Q: What surface does the binder cover? The target is a YD repeat-containing protein from Pseudomonadota, possibly a single domain, and the binder is a nanobody.

Target: MAEEPSGTCRYFVTYSGVKLPLRLLNELDASQLENRNTYFRGYFDDQDHLVKLQKIVYSEIEMEHRYTYQSDGRLKHAEIIDAEGEVTAMAFD

Starting nanobody: EVQLVESGGGLVQAGESLRLSCAASGSIGRILIMGWYRQPPGKQREGVAAILLGWFEMYAESVKGRFAISKANAKNTVYLQMNSLRPEDTAVYYCKVEDTRADYWGQGTQVTVSS

Predicted complex (target, then binder):
């Protein structure tokens, strides 16, 4: 179900914030990607929560965050995956 | 017990720089996020800068390009270099550490930027 909701994949220039989840900023359309080596790819659920973000550098995933949320919208769990595939998991109350 | 020792605050004029430090010690688990929040006079506490997992630097929009966060290797110490200070940067700056179980806060250090 969560794999292919409509409108789920969006592109951005950068991010902001000092807490998880990061907030992706400066949304791009598809034509703007052709001239960029670095950008962010974000996947959102039906409630417009960011569930996965990827930093893309020269067509490779350099970093990935995966987020899950409580029913009230608070962050429940995050996984951070670095460029080497190392996963760090965090739980939030 | 976890102890956070903050230093480096003070009074400066607009355009000047300050460097804050925060050392974490005690029975800390794995540190996930270490960084700085600030509370301007009469306002809510807001995030300033943080390091996730010792390497991923995060900044509030208002300080990007002016502030730099760094971490000392082999020590649970984080630094905040604050350049091009403005009067609106006046606040009590708090160190925050998040480990696997809890959030910990420092006592705060005053930064005052006069025009």
């Amino acid at each position: 179900m969560a794999e292919e909701p409509s409108g789920t994949c969006r592109y951005f220039v950068t991010y902001s914030g000092v807490k998880l989840p990061l907030r992706l900023l400066n949304e791009l359309d598809a034509s703007q990607l052709e001239n960029r080596n670095t950008y962010f790819r974000g996947y959102f659920d039906d409630q417009d929560h960011l569930v996965k973000l990827q930093k893309i550098v020269y067509s490779e995933i350099e970093m990935e965050h995966r987020y899950t949320y409580q029913s009230d919208g608070r962050l429940k769990h995050a996984e951070i995956i670095d460029a080497e595939g190392e996963v760090t998991a965090m739980a939030f109350d | 017990e976890v102890q956070l020792v903050e230093s480096g605050g003070g009074l400066v004029q607009a355009g000047e720089s300050l460097r804050l430090s925060c050392a974490a010690s005690g029975s800390i688990g794995r540190i996930l996020i270490m960084g700085w929040y600030r509370q301007p006079p009469g306002k809510q506490r807001e995030g300033v800068a943080a390091i996730l997992l010792g390497w991923f630097e995060m900044y509030a929009e208002s300080v990007k390009g002016r502030f730099a966060i760094s971490k000392a290797n082999a020590k649970n110490t984080v630094y905040l270099q604050m350049n091009s200070l403005r009067p609106e940067d006046t606040a009590v700056y708090y160190c925050k550490v998040e480990d696997t179980r809890a959030d910990y806060w420092g006592q705060g250090t005053q930064v005052t930027v006069s025009s």

A: The site spans several beta strands and an adjoining loop, though the starting design has no reliable pose. Every structure and outcome here is computed, not measured. Numbering is sequential along each chain, with no antibody scheme.

Q: Is L32V in CDR1, with L53G and Y59W in CDR2, an upgrade?

A: No, more of a predicted sidegrade. Neither design docks convincingly, so contacts explain nothing. The start remains the reference, the design to beat.

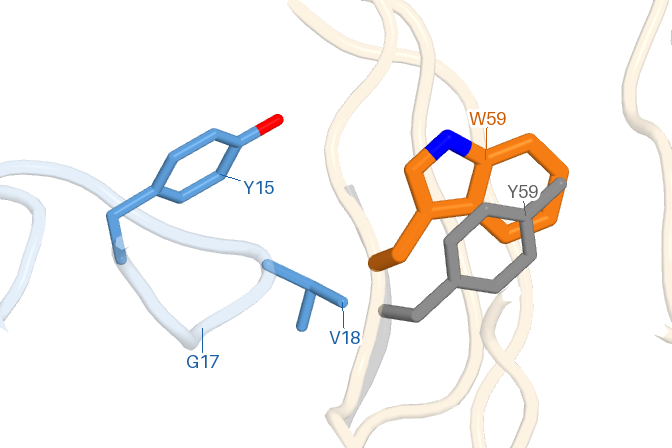
Y59W near target Y15, G17 and V18, with the old side chain gray, the new orange and target residues blue. The close-ups each come from a single predicted structure, whose polar contacts are dashed; the text counts only contacts that most of the models share.

Q: Imagine the reference with L32I, A50Y in CDR2 and K96Q in CDR3. How does affinity compare?

A: Predicted affinity is lower. With both poses uncertain, the cause is unclear.

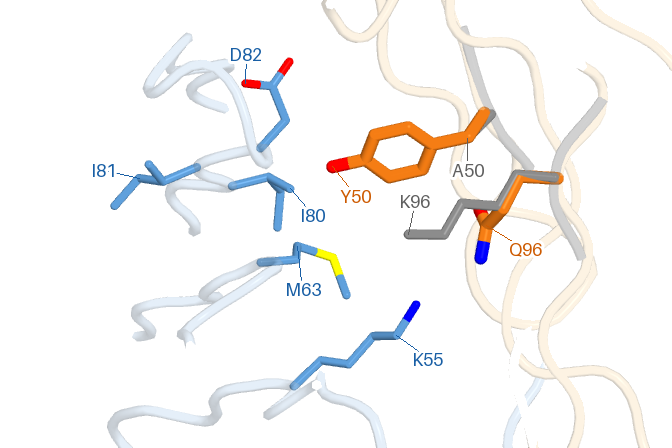
A50Y and K96Q near target K55, M63 and I80, with the old binder laid onto the new pose.

Q: What should L53A, W55F and E57L, all in CDR2, do to binding?

A: Probably strengthen it, and a credible pose emerges. A53 rests against target I80 and T88, F55 against target M63, I80 and D82, and L57's backbone hydrogen-bonds to target Y15. Smaller side chains at 53 and 55 may fit this largely nonpolar patch better, though no replacement can be credited alone. This variant becomes the reference.

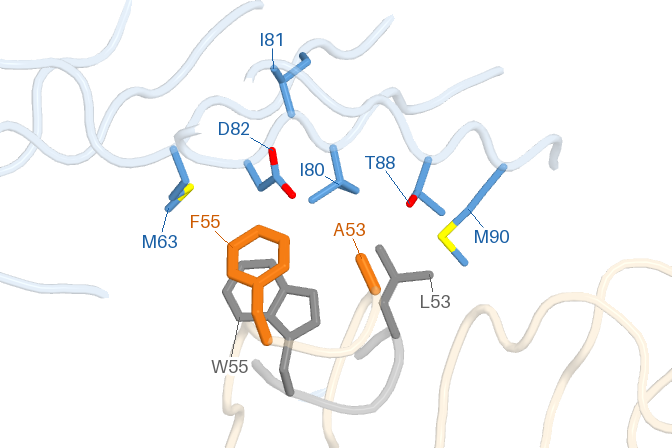
W55F and L53A near target M63, I80, D82 and T88.

Q: How would you categorise L32Y, A53V and L57E?

A: Affinity-reducing in the prediction, with no dependable pose. L32 in the reference only grazes target T88, A89 and M90. Added bulk there or at 53 could crowd the interface, or the restored charge at 57 could be responsible.

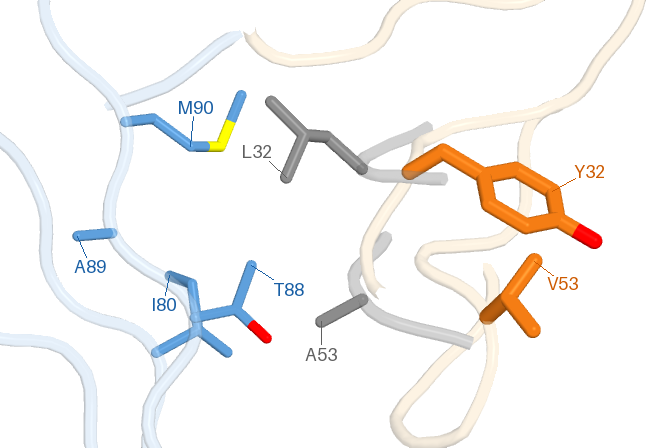
L32Y and A53V, laid onto the earlier pose, near target I80, T88, A89 and M90.

Q: Is E98R in CDR3 an upgrade?

A: No, a large predicted downgrade, and the pose becomes uncertain. E98 has no lasting target contact, so contacts do not explain why reversing its charge costs so much.

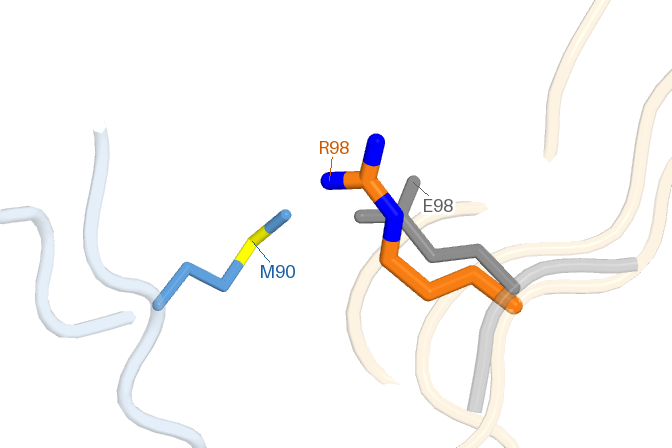
E98R, laid onto the earlier pose, near target M90.

Q: How does affinity compare with R30Y in CDR1, A53T and F55R?

A: It is modelled as lower, without a settled pose. In the reference, R30 hydrogen-bonds to target T88 and the backbone of target V87. That residue changes just as A53 and F55 turn polar beside target I80, so blame cannot be assigned.

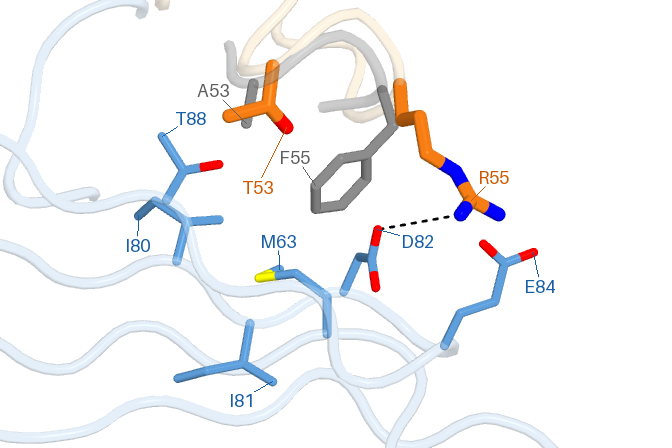
F55R and A53T near target M63, I80, D82 and T88.

Q: What do you expect from L52I in CDR2?

A: Probably weaker binding. L52 nestles against target L20, I80 and M90, whereas isoleucine gives no reliable pose. It is equally hydrophobic but branches nearer the backbone, suggesting that shape matters.

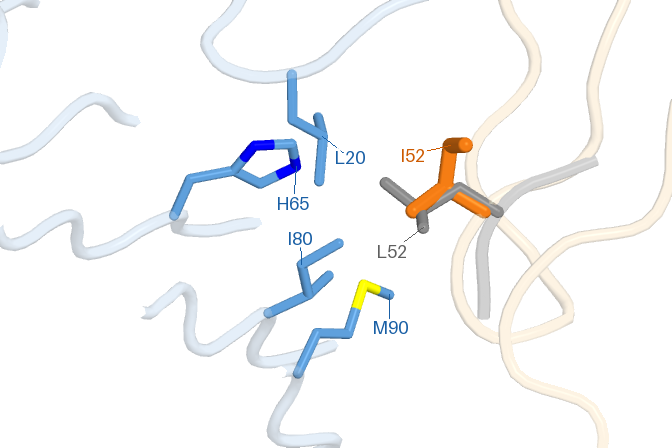
L52I near target L20, H65, I80 and M90.

Q: Which category does L52N fall into?

A: Strongly affinity-reducing, as computed, with docking again uncertain. Asparagine roughly resembles leucine in shape, but its polar amide probably suits those greasy neighbours poorly.

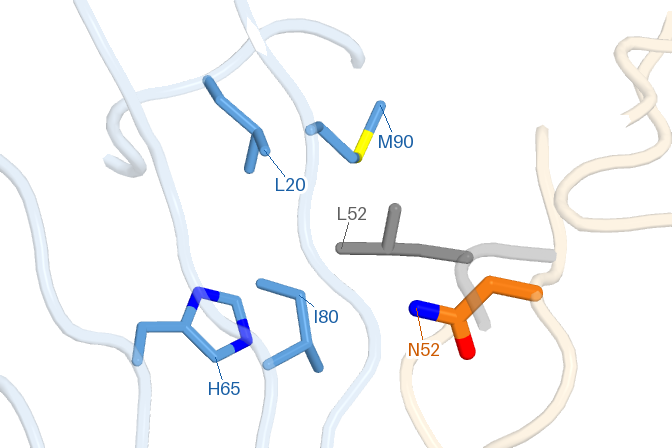
L52N, laid onto the earlier pose, near target L20, I80 and M90.

Q: Are L52E and E98D together an upgrade?

A: No, a steep predicted downgrade with no trustworthy pose. Burying a charge where L52 sits would be costly, although shortening E98, which has no steady target partner, may also contribute.

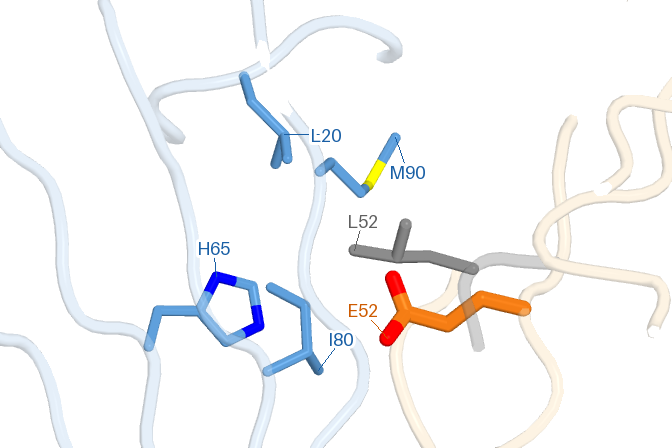
L52E, laid onto the earlier pose, near target L20, I80 and M90.

Q: Imagine R30L, F55T and Y59E. Where does affinity land?

A: Far below the reference, by prediction, and the pose is unresolved. The variant gives up R30's hydrogen bonding, F55's ring and Y59, which brushes target G17 and V18. Losing the ring's packing is one plausible cause.

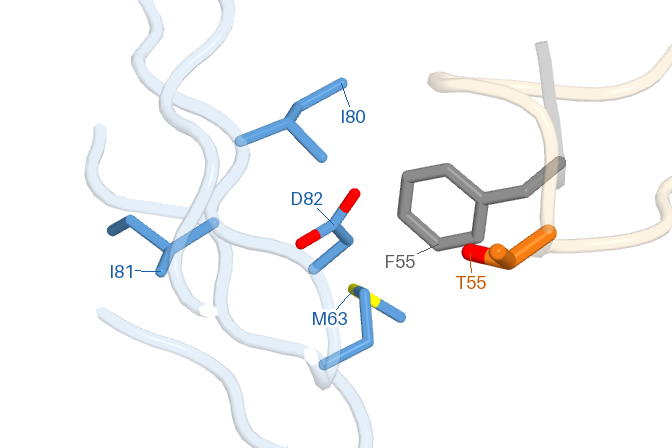
F55T near target M63, I80, I81 and D82.

Q: What should R30K do to binding?

A: Probably strengthen it. Lysine keeps the positive charge but only skims target V87 and T88, where arginine forms hydrogen bonds. Those bonds appear dispensable, and the contacts do not explain the gain. K30 joins the reference.

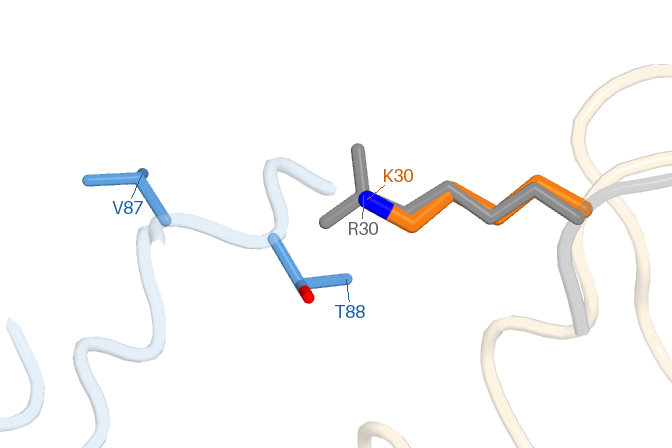
R30K near target V87 and T88.

Q: How would you classify F56W in CDR2?

A: As affinity-reducing in the model. F56 lies against target Y15, L22, M63 and H65. Tryptophan keeps the others but trades target H65 for F40, so the larger ring may sit less snugly.

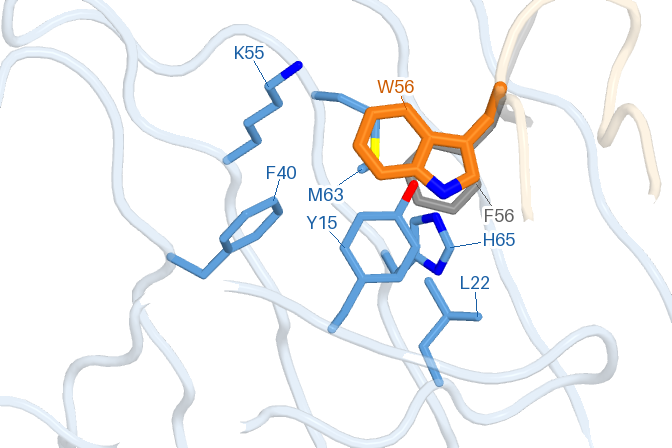
F56W near target Y15, L22, F40, M63 and H65.

Q: Is the combination F55P, F56L and L57F an upgrade?

A: No, a major predicted downgrade, with no convincing pose. The rings at 55 and 56 that flank target M63 both go, and proline may distort the loop carrying L57's backbone bond to target Y15. These effects cannot be separated.

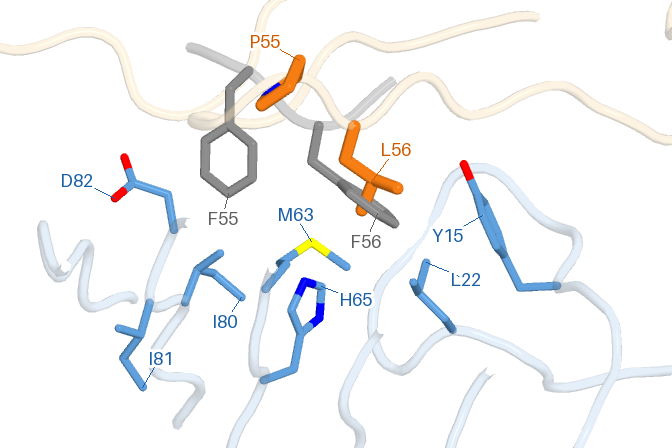
F56L and F55P near target Y15, L22, M63 and I80.

Q: Suppose only L32Y distinguishes a variant from the reference. How does affinity compare?

A: Expected affinity is much lower. L32 now sits against target M90, and tyrosine leaves the pose in doubt, perhaps through its bulk. This replacement may also have hurt the earlier combination containing it.

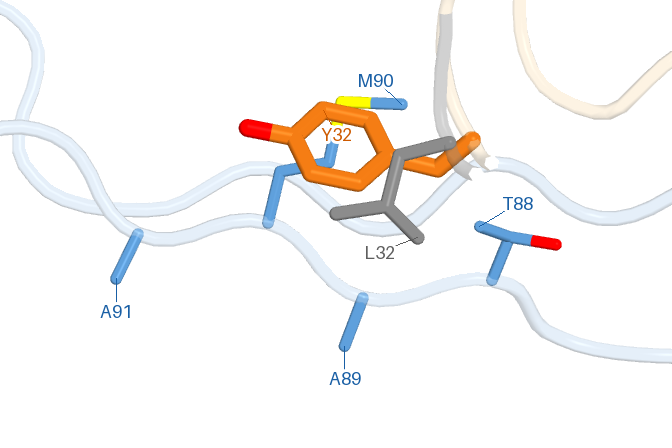
L32Y, laid onto the earlier pose, near target T88, A89, M90 and A91.

Q: What do you expect I33R in CDR1 to do?

A: Probably strengthen binding greatly. I33 leans on target M90, while arginine hydrogen-bonds to the backbone of target V18. Binder M58 exchanges target L22 for K19, binder Y59 gains a backbone-to-backbone bond with target G17, and framework E61 bonds to target S16. The long hydrogen-bond donor seems to anchor the target's loop and help its neighbours engage. R33 is carried forward.

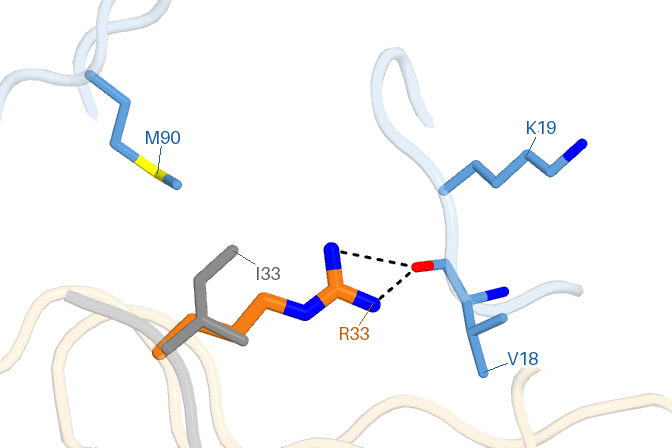
I33R near target V18, K19 and M90.

Q: How does R33N classify?

A: Sharply affinity-reducing, as modelled, with no secure pose. Asparagine can donate hydrogen bonds too, but it is uncharged and probably too short to reach target V18.

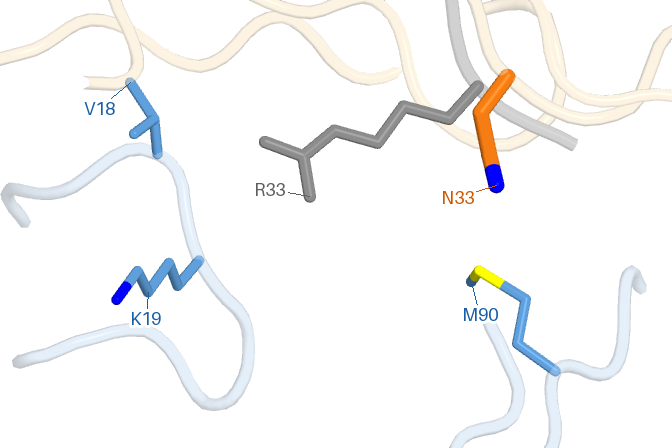
R33N near target V18, K19 and M90.

Q: Is D99S with T100D, in CDR3, an upgrade?

A: Yes, a predicted upgrade, and both are kept. Neither position steadily touches the target before or after. Shifting the negative charge may affect the loop's shape, but contacts offer no explanation.

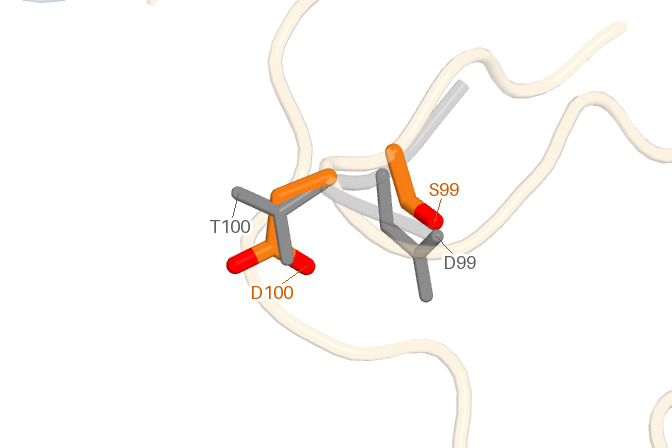
D99S and T100D, with no target residue close enough to draw.

Q: Which design is best overall?

A: That last variant, carrying R30K, I33R, L53A, W55F, E57L, D99S and T100D. It has a confidently modelled interface and is predicted to bind far better than the start.

Final nanobody: EVQLVESGGGLVQAGESLRLSCAASGSIGKILRMGWYRQPPGKQREGVAAILAGFFLMYAESVKGRFAISKANAKNTVYLQMNSLRPEDTAVYYCKVESDRADYWGQGTQVTVSS

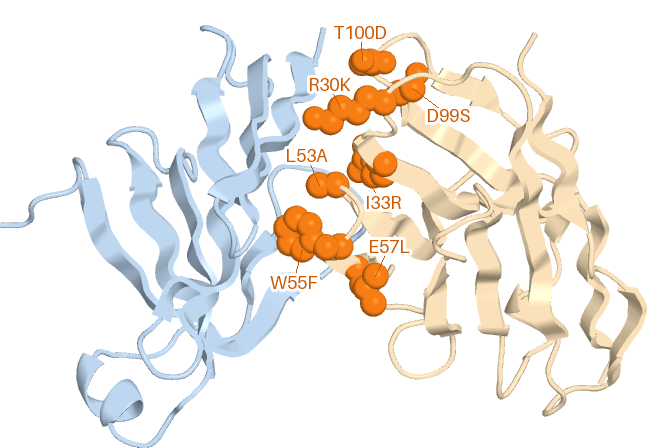
The final complex, target pale blue and binder pale orange, with side chains that differ from the start as orange spheres.

Q: What does this target want from a binder?

A: The predictions favor a closely fitted hydrophobic CDR2: leucine at 52 against target L20, I80 and M90, a small alanine at 53, and phenylalanines at 55 and 56 around target M63. Support for A53 and F55 comes only from combined replacements. In CDR1, they favor leucine at 32 against target M90, lysine over arginine at 30, and a long arginine at 33 reaching the backbone of target V18.

Target residues Y15 to K19 call mainly for hydrogen bonds, supplied also by the backbones of binder L57 and Y59 and by framework E61 and K64, with binder M58 packing alongside. The predictions disfavor isoleucine or polar residues at 52, tyrosine at 32, asparagine at 33, tryptophan at 56 and arginine at 98.